A proline in a loop between two strands marks this site on CcmA, a bactofilin-family protein from Bacteroidota. A 65-residue minibinder rests its helix against that proline and pairs its third strand with a strand of the target. All structures and outcomes here are computed predictions, untested by experiment.

Target sequence: MFTQEKRSKFSSEGSKDQNKIAQGTKIIGNLEAKGCFRIDGIVEGNVKTPGKVVIGKDGFIKGYLECENADIEGKFIGKLLIKNTLSLRSTALIEGEAIVAKLTVEPGATFNATCSMKGGVKTINNERGGQEQTQKGKEKSA

Starting binder: GRQTIEYRRDDPDARITVIMELEGDTYKMNLSGEARSPRGRRIVDRVYRRLKMIIDAFFAYVHNN

Here is the predicted structure of the unmutated complex.
Amino acid sequence: MFTQEKRSKFSSEGSKDQNKIAQGTKIIGNLEAKGCFRIDGIVEGNVKTPGKVVIGKDGFIKGYLECENADIEGKFIGKLLIKNTLSLRSTALIEGEAIVAKLTVEPGATFNATCSMKGGVKTINNERGGQEQTQKGKEKSA
Amino acid sequence: GRQTIEYRRDDPDARITVIMELEGDTYKMNLSGEARSPRGRRIVDRVYRRLKMIIDAFFAYVHNN
Repeated sequence: MFTQEKRSKFSSEGSKDQNKIAQGTKIIGNLEAKGCFRIDGIVEGNVKTPGKVVIGKDGFIKGYLECENADIEGKFIGKLLIKNTLSLRSTALIEGEAIVAKLTVEPGATFNATCSMKGGVKTINNERGGQEQTQKGKEKSA
Repeated sequence: GRQTIEYRRDDPDARITVIMELEGDTYKMNLSGEARSPRGRRIVDRVYRRLKMIIDAFFAYVHNN
């Protein structure tokens, strides 16, 4: 039973105040919450949270997703704005546009997207001015 | 900087597409992998493992520029 936590342990991975959209549910509209989302149904519209979003294997979001971190097994079409990490599992299918700080892909994942810095990567997380230790900032002042 | 990585494979063991292009602040990626045999599965796994390191390098480059 060493692999028991693959699917039945979703609640132990997420918080108790997770918002779950069950398989067979279709929502057309906007979803916004402070907590996390688990999407196993279909959402057409905007999904926004400062937390984590998980799209299950049968889940599908078409439209816009804005969140801190996302784990995707299912399908997404549209625009992704992920403040930190986008993780794609083996069955994931992503199409459209994405702005993410870090991307991980499992074998078999399909990622056909244009990622752009529409100011989201620079302006949302930090306007820190390059406190990072790359010497690019020093070259600029020279 | 403009950087482009292209790798394609379509044979009895696997069908793999890796196209990654960085230009300015834009990344364009077309990534897919289909294993058609047990050997193909091992090949797909190896390509995606290497791809992870390449993706990390792209993101680090954009953040430094």

Residues numbered 100 or higher belong to the target, and all others to the binder. Each variant is made from, and compared with, the best design so far, called the parent.

## Variant 1

Problem: L31 lies against F111 and hydrogen-bonds through its backbone to F111 and N112. Before L to F at position 31 goes on the order sheet, does it hurt binding?

Solution: Yes, predicted binding suffers badly. No reliable pose emerges, perhaps because the ring is too bulky beside the paired strands.

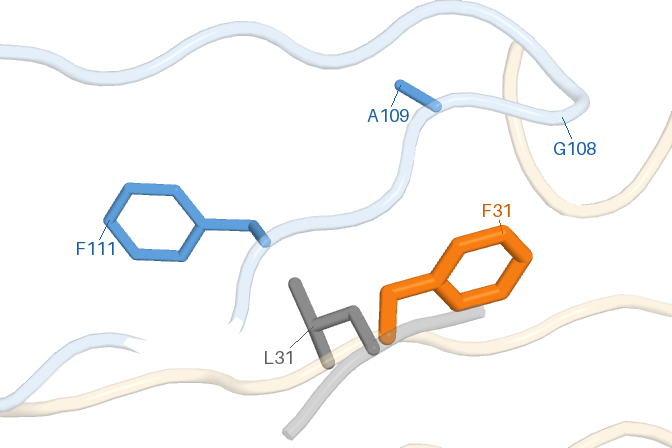
L to F at position 31, overlaid on the parent's pose near G108, A109 and F111, with the old side chain gray, the new one orange and target residues blue. Each close-up shows one of several predicted models, with close polar atoms joined by dashes; only those that persist from model to model count as bonds in the text.

## Variant 2

Problem: S32 touches T110, and D45 touches P107. How is binding affected by S to W at position 32 with D to F at position 45?

Solution: Very negatively, in the prediction. The binder cannot be placed with confidence; either large ring might crowd the interface.

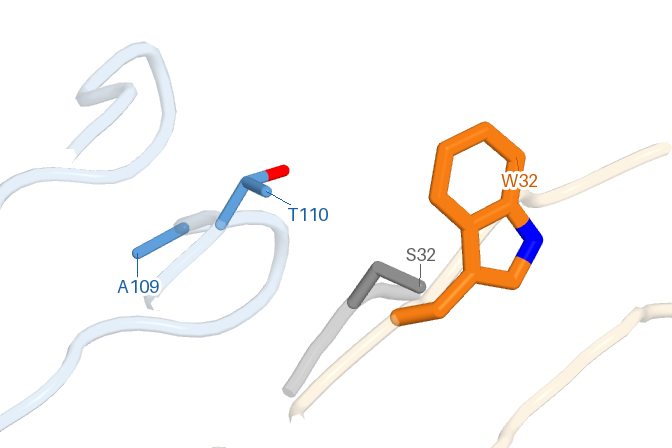
S to W at position 32, overlaid on the parent's pose near A109 and T110.

## Variant 3

Problem: A14 has no steady target contact, while F59 covers V100 through L103. Does A to V at position 14 with F to E at position 59 disrupt association?

Solution: Yes, modelled association is severely disrupted, leaving no dependable pose. A charge on this largely nonpolar patch could be costly, though the valine may also contribute.

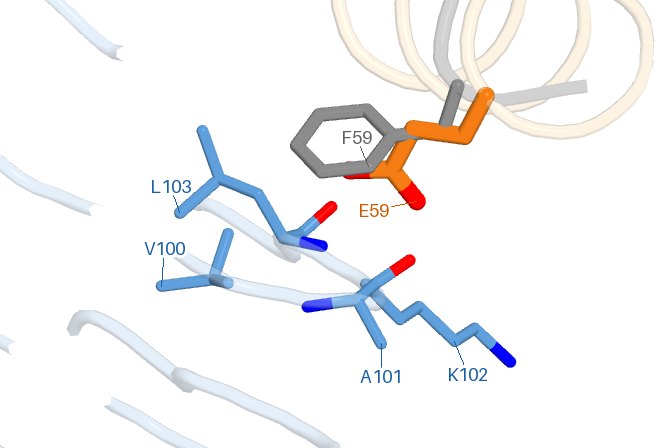
F to E at position 59, overlaid on the parent's pose near V100 through L103.

## Variant 4

Problem: L51, in the helix, makes no lasting target contact. Is L to V at position 51 tolerated without loss of affinity?

Solution: Yes, and predicted affinity even improves, so this becomes the parent. V51 makes no lasting contact either, the pose shifts, and L31 stops packing against F111. These contacts do not explain the gain.

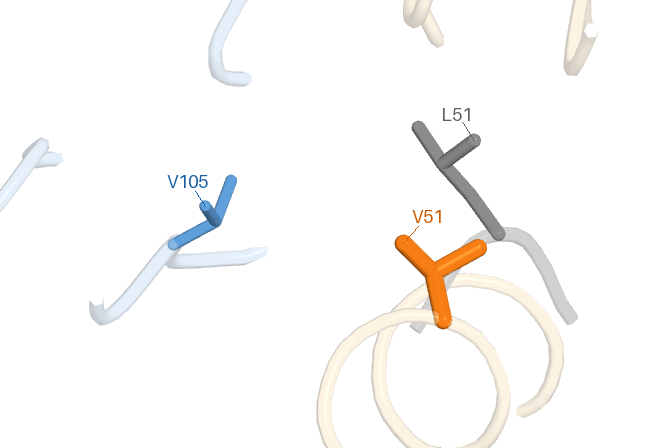
L to V at position 51, near V105.

## Variant 5

Problem: L31 retains its backbone bonds to F111 and N112. At a best estimate, does L to Q at position 31 strengthen, weaken or preserve binding?

Solution: It weakens it, by this computed estimate. Both bonds survive in a shifted pose. Since phenylalanine also fares poorly, the position seems to prefer a medium-sized nonpolar side chain.

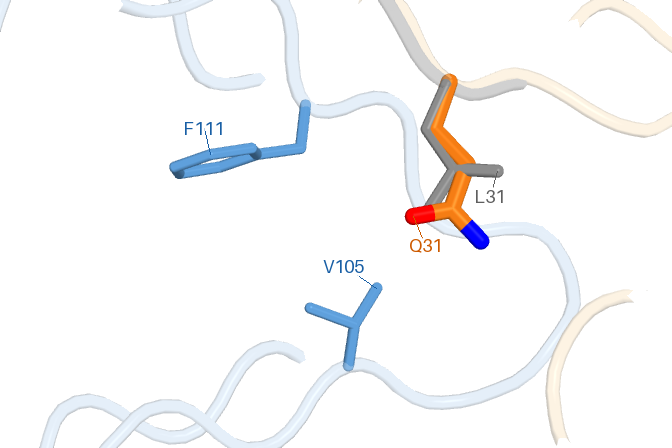
L to Q at position 31 near V105 and F111, with the parent overlaid on the new pose.

## Variant 6

Problem: Y27, in the third strand, touches C115 and pairs with its backbone. What is the binding outcome of Y to M at position 27?

Solution: A large predicted improvement, which is carried forward. The pose shifts, and M27 keeps both C115 interactions while reaching M117. A flexible nonpolar chain probably fits these sulfur-containing neighbors better than a rigid ring.

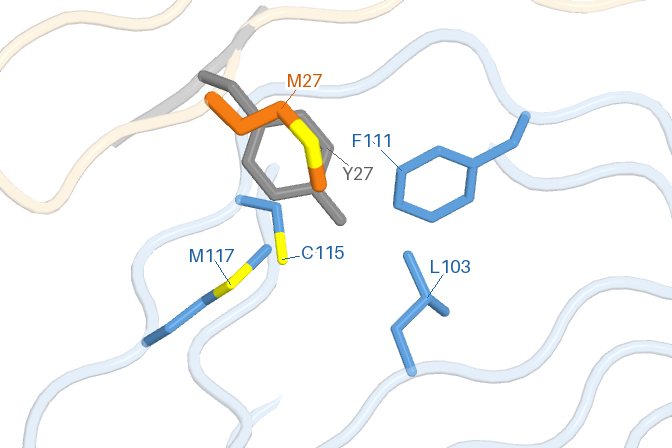
Y to M at position 27, near L103, F111, C115 and M117.

## Variant 7

Problem: E21, in the second strand, has no regular target partner. Before ordering E to I at position 21, should we expect it to hurt binding?

Solution: No, it is predicted to be essentially neutral, and the parent stays. I21 also lies away from the target, although H63 now settles against M117.

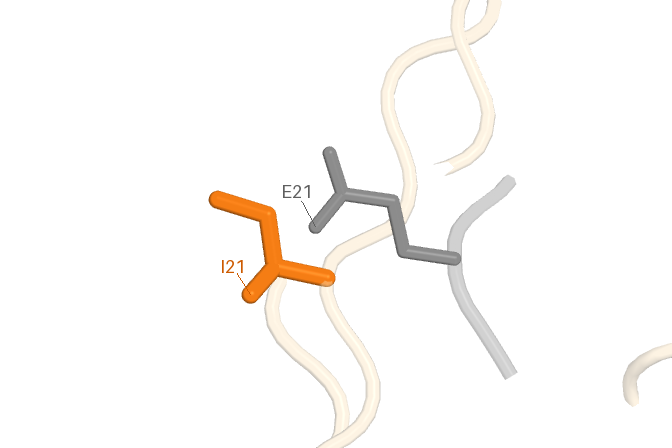
E to I at position 21, with no target residue close enough to draw.

## Variant 8

Problem: M27 contacts C115 and M117, while V44 grazes P107 and G108. How does binding respond to M to L at position 27 with V to W at position 44?

Solution: Very negatively, as modelled, with no trustworthy pose. Branched leucine may fit poorly, or tryptophan may crowd the target's loop; the two effects cannot be separated.

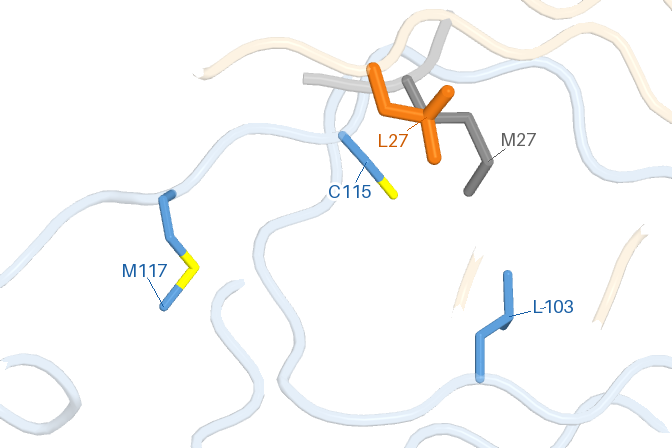
M to L at position 27, near L103, C115 and M117.

## Variant 9

Problem: H63, near the helix's end, brushes M117. Does H to L at position 63 disrupt association?

Solution: No, predicted association is essentially unaffected, and the parent is kept. L63 sits more firmly against M117, a nonpolar pairing that apparently adds little.

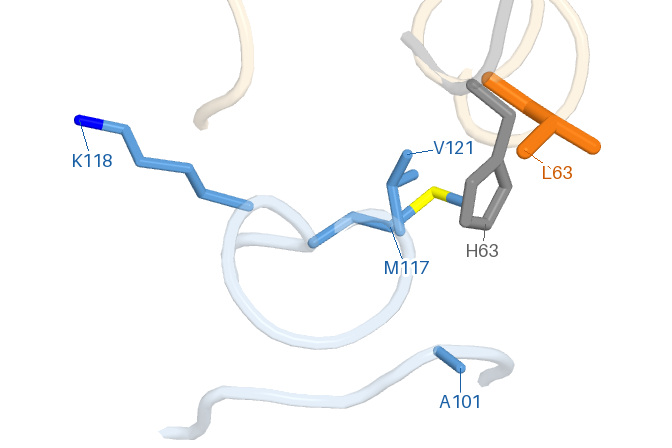
H to L at position 63, near A101, M117, K118 and V121.

## Variant 10

Problem: S32 touches T110, and K52 has no steady target contact. Is S to M at position 32 with K to S at position 52 tolerated without loss of affinity?

Solution: Yes, with predicted affinity about unchanged, so neither is kept. M32 still touches T110, and S52 skims V105. V44 gains packing against P107 while D25 loses its backbone bond to M117, changes that may offset each other.

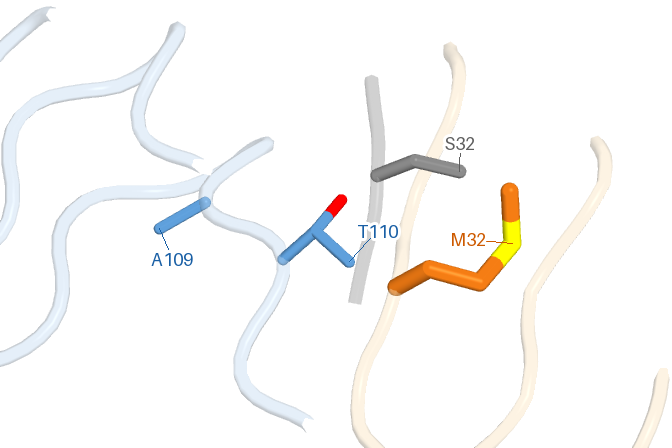
S to M at position 32, near A109 and T110.

## Variant 11

Problem: D25, in a loop, pairs with the M117 backbone, and I55 leans on L103. Would D to A at position 25 with I to K at position 55 strengthen, weaken or preserve binding?

Solution: Weaken it, by this prediction. In a shifted pose, A25 keeps the backbone bond, and K55 touches L103 and bonds to its backbone. A charge beside leucine may be unfavorable, but losing the aspartate could matter too.

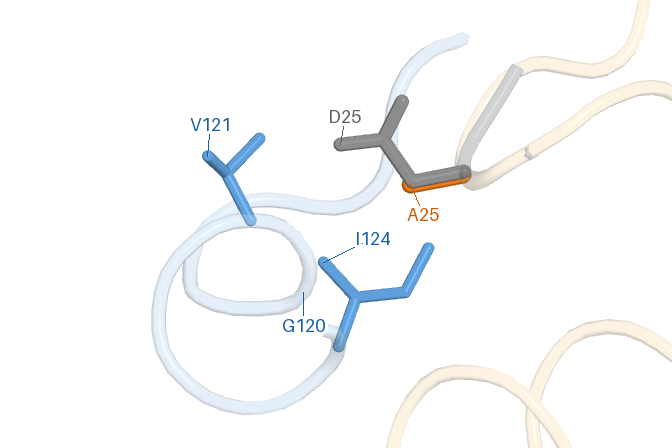
D to A at position 25 near G120, V121 and I124, with the parent overlaid on the new pose.

## Variant 12

Problem: F59 spans V100 through L103 and M117. What is the binding outcome of F to L at position 59?

Solution: No meaningful predicted shift, so the parent stands. L59 touches only K102 and M117, suggesting that the ring's wider reach is dispensable.

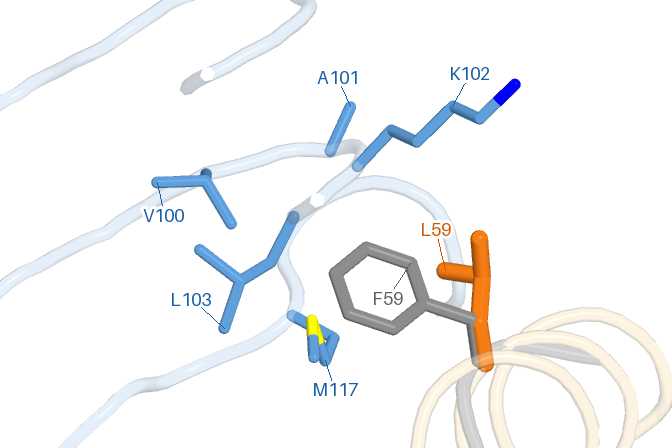
F to L at position 59, near V100 through L103 and M117.

## Variant 13

Problem: F59 covers that same patch. Before F to Y at position 59 is ordered, does it hurt binding?

Solution: No, the prediction is essentially neutral, and the parent remains. Y59 meets A101, K102 and M117, so there seems to be room for a hydroxyl but no reward.

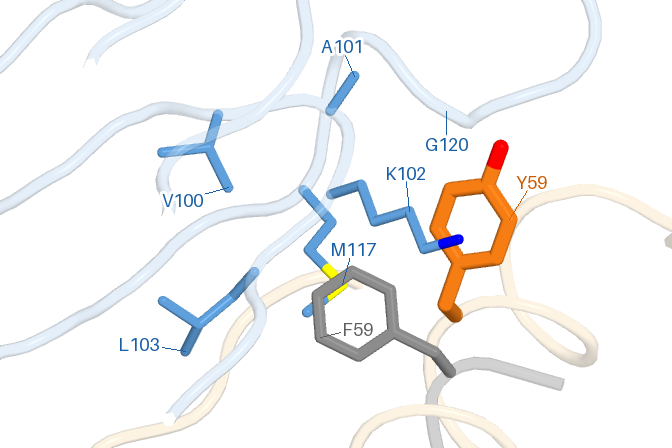
F to Y at position 59, near V100 through L103, M117 and G120.

## Variant 14

Problem: M29 rests against F111 and pairs with the A113 backbone. How is binding affected by M to Y at position 29?

Solution: Negatively, in the model. Y29 keeps those contacts and adds L103 and C115, but M27 loses its packing against C115, and D25 its bond to M117. The ring probably gains contacts at its neighbors' expense.

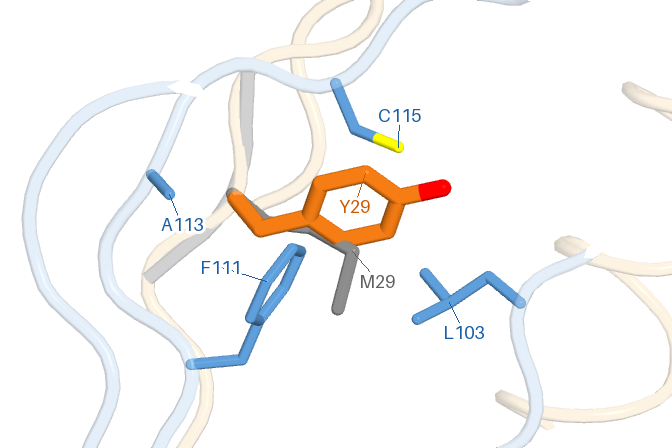
M to Y at position 29 near L103, F111, A113 and C115, with the parent overlaid on the new pose.

## Variant 15

Problem: Y48 lies along V105 through A109 and hydrogen-bonds to the A109 backbone, while H63 brushes M117. Does Y to I at position 48 with H to Y at position 63 disrupt association?

Solution: Yes, predicted association is severely disrupted, and no convincing pose remains. Losing the ring and hydroxyl at the target's loop is the likelier cause, though neither substitution is tested alone.

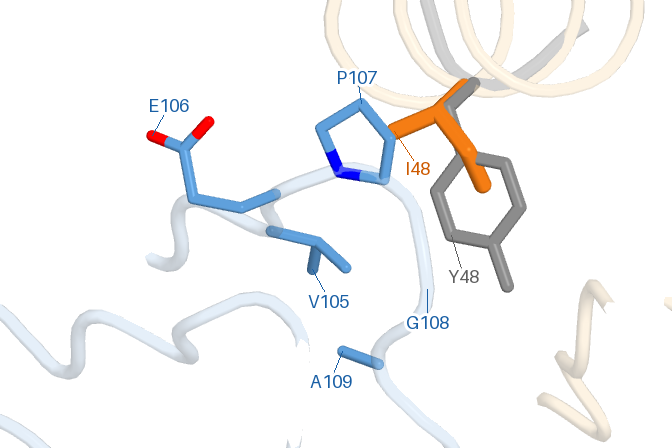
Y to I at position 48, near V105 through A109.

## Variant 16

Problem: D56 grazes L103, and F59 spans V100 through L103 and M117. Is D to L at position 56 with F to M at position 59 tolerated without loss of affinity?

Solution: Yes, computed affinity is about the same, and the parent stays. L56 has no steady contact, M59 touches K102 and M117, and M27 stops packing against C115. Again the ring appears optional.

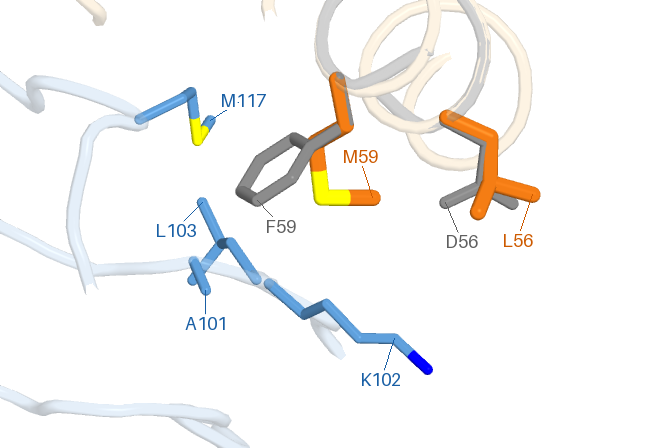
D to L at position 56 and F to M at position 59 near A101 through L103 and M117, with the parent overlaid on the new pose.

## Variant 17

Problem: K52 lacks a steady target partner, and F59 covers its usual patch. Does K to Q at position 52 with F to A at position 59 strengthen, weaken or preserve binding?

Solution: It strengthens it, by this computed estimate, and both substitutions are kept. Q52 hydrogen-bonds to the L103 and V105 backbones and touches T104, while A59 touches M117. D25 gains a bond to S116, and H63 meets A101 and bonds to the M117 backbone. The amide may satisfy exposed backbone groups while alanine lets the helix settle closer, but neither can be credited alone.

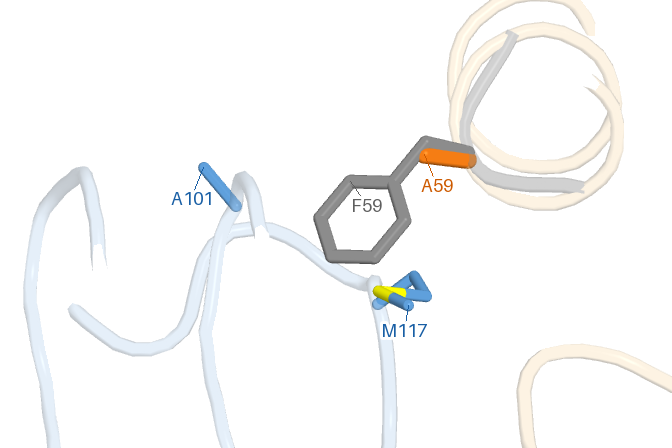
F to A at position 59 near A101 and M117, with the parent overlaid on the new pose.

## What the target wants

Variant 17 is the best design overall, predicted to bind far better than the start. It carries M27, V51, Q52 and A59.

Final binder: GRQTIEYRRDDPDARITVIMELEGDTMKMNLSGEARSPRGRRIVDRVYRRVQMIIDAFAAYVHNN

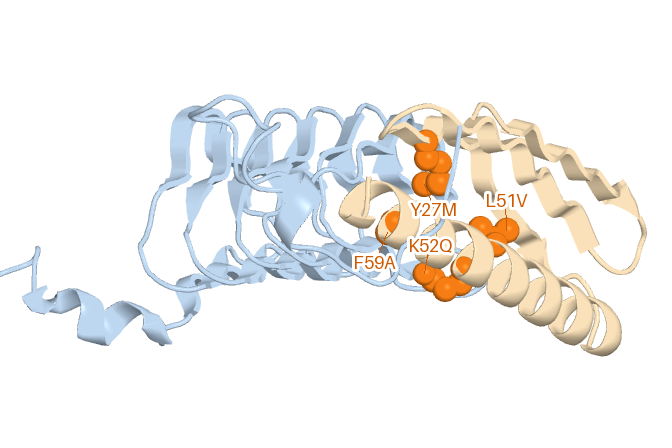
The final complex, with the target pale blue, the binder pale orange and side chains that differ from the start as orange spheres.

The predictions favor a binder whose backbone at positions 25, 27, 29 and 31 pairs with the target's M117, C115, A113 and F111. Methionine suits 27 and 29, and leucine suits 31; the aromatic rings compared at these positions all fare worse, as does glutamine at 31.

On the helix, they favor tyrosine at 48 against the P107 loop, valine at 51, nonpolar isoleucine at 55, and glutamine at 52 together with alanine at 59. Position 59 accepts several uncharged side chains. Judging only from paired substitutions, it is prudent to avoid charges at 55 and 59 and large rings at 32, 44 and 45.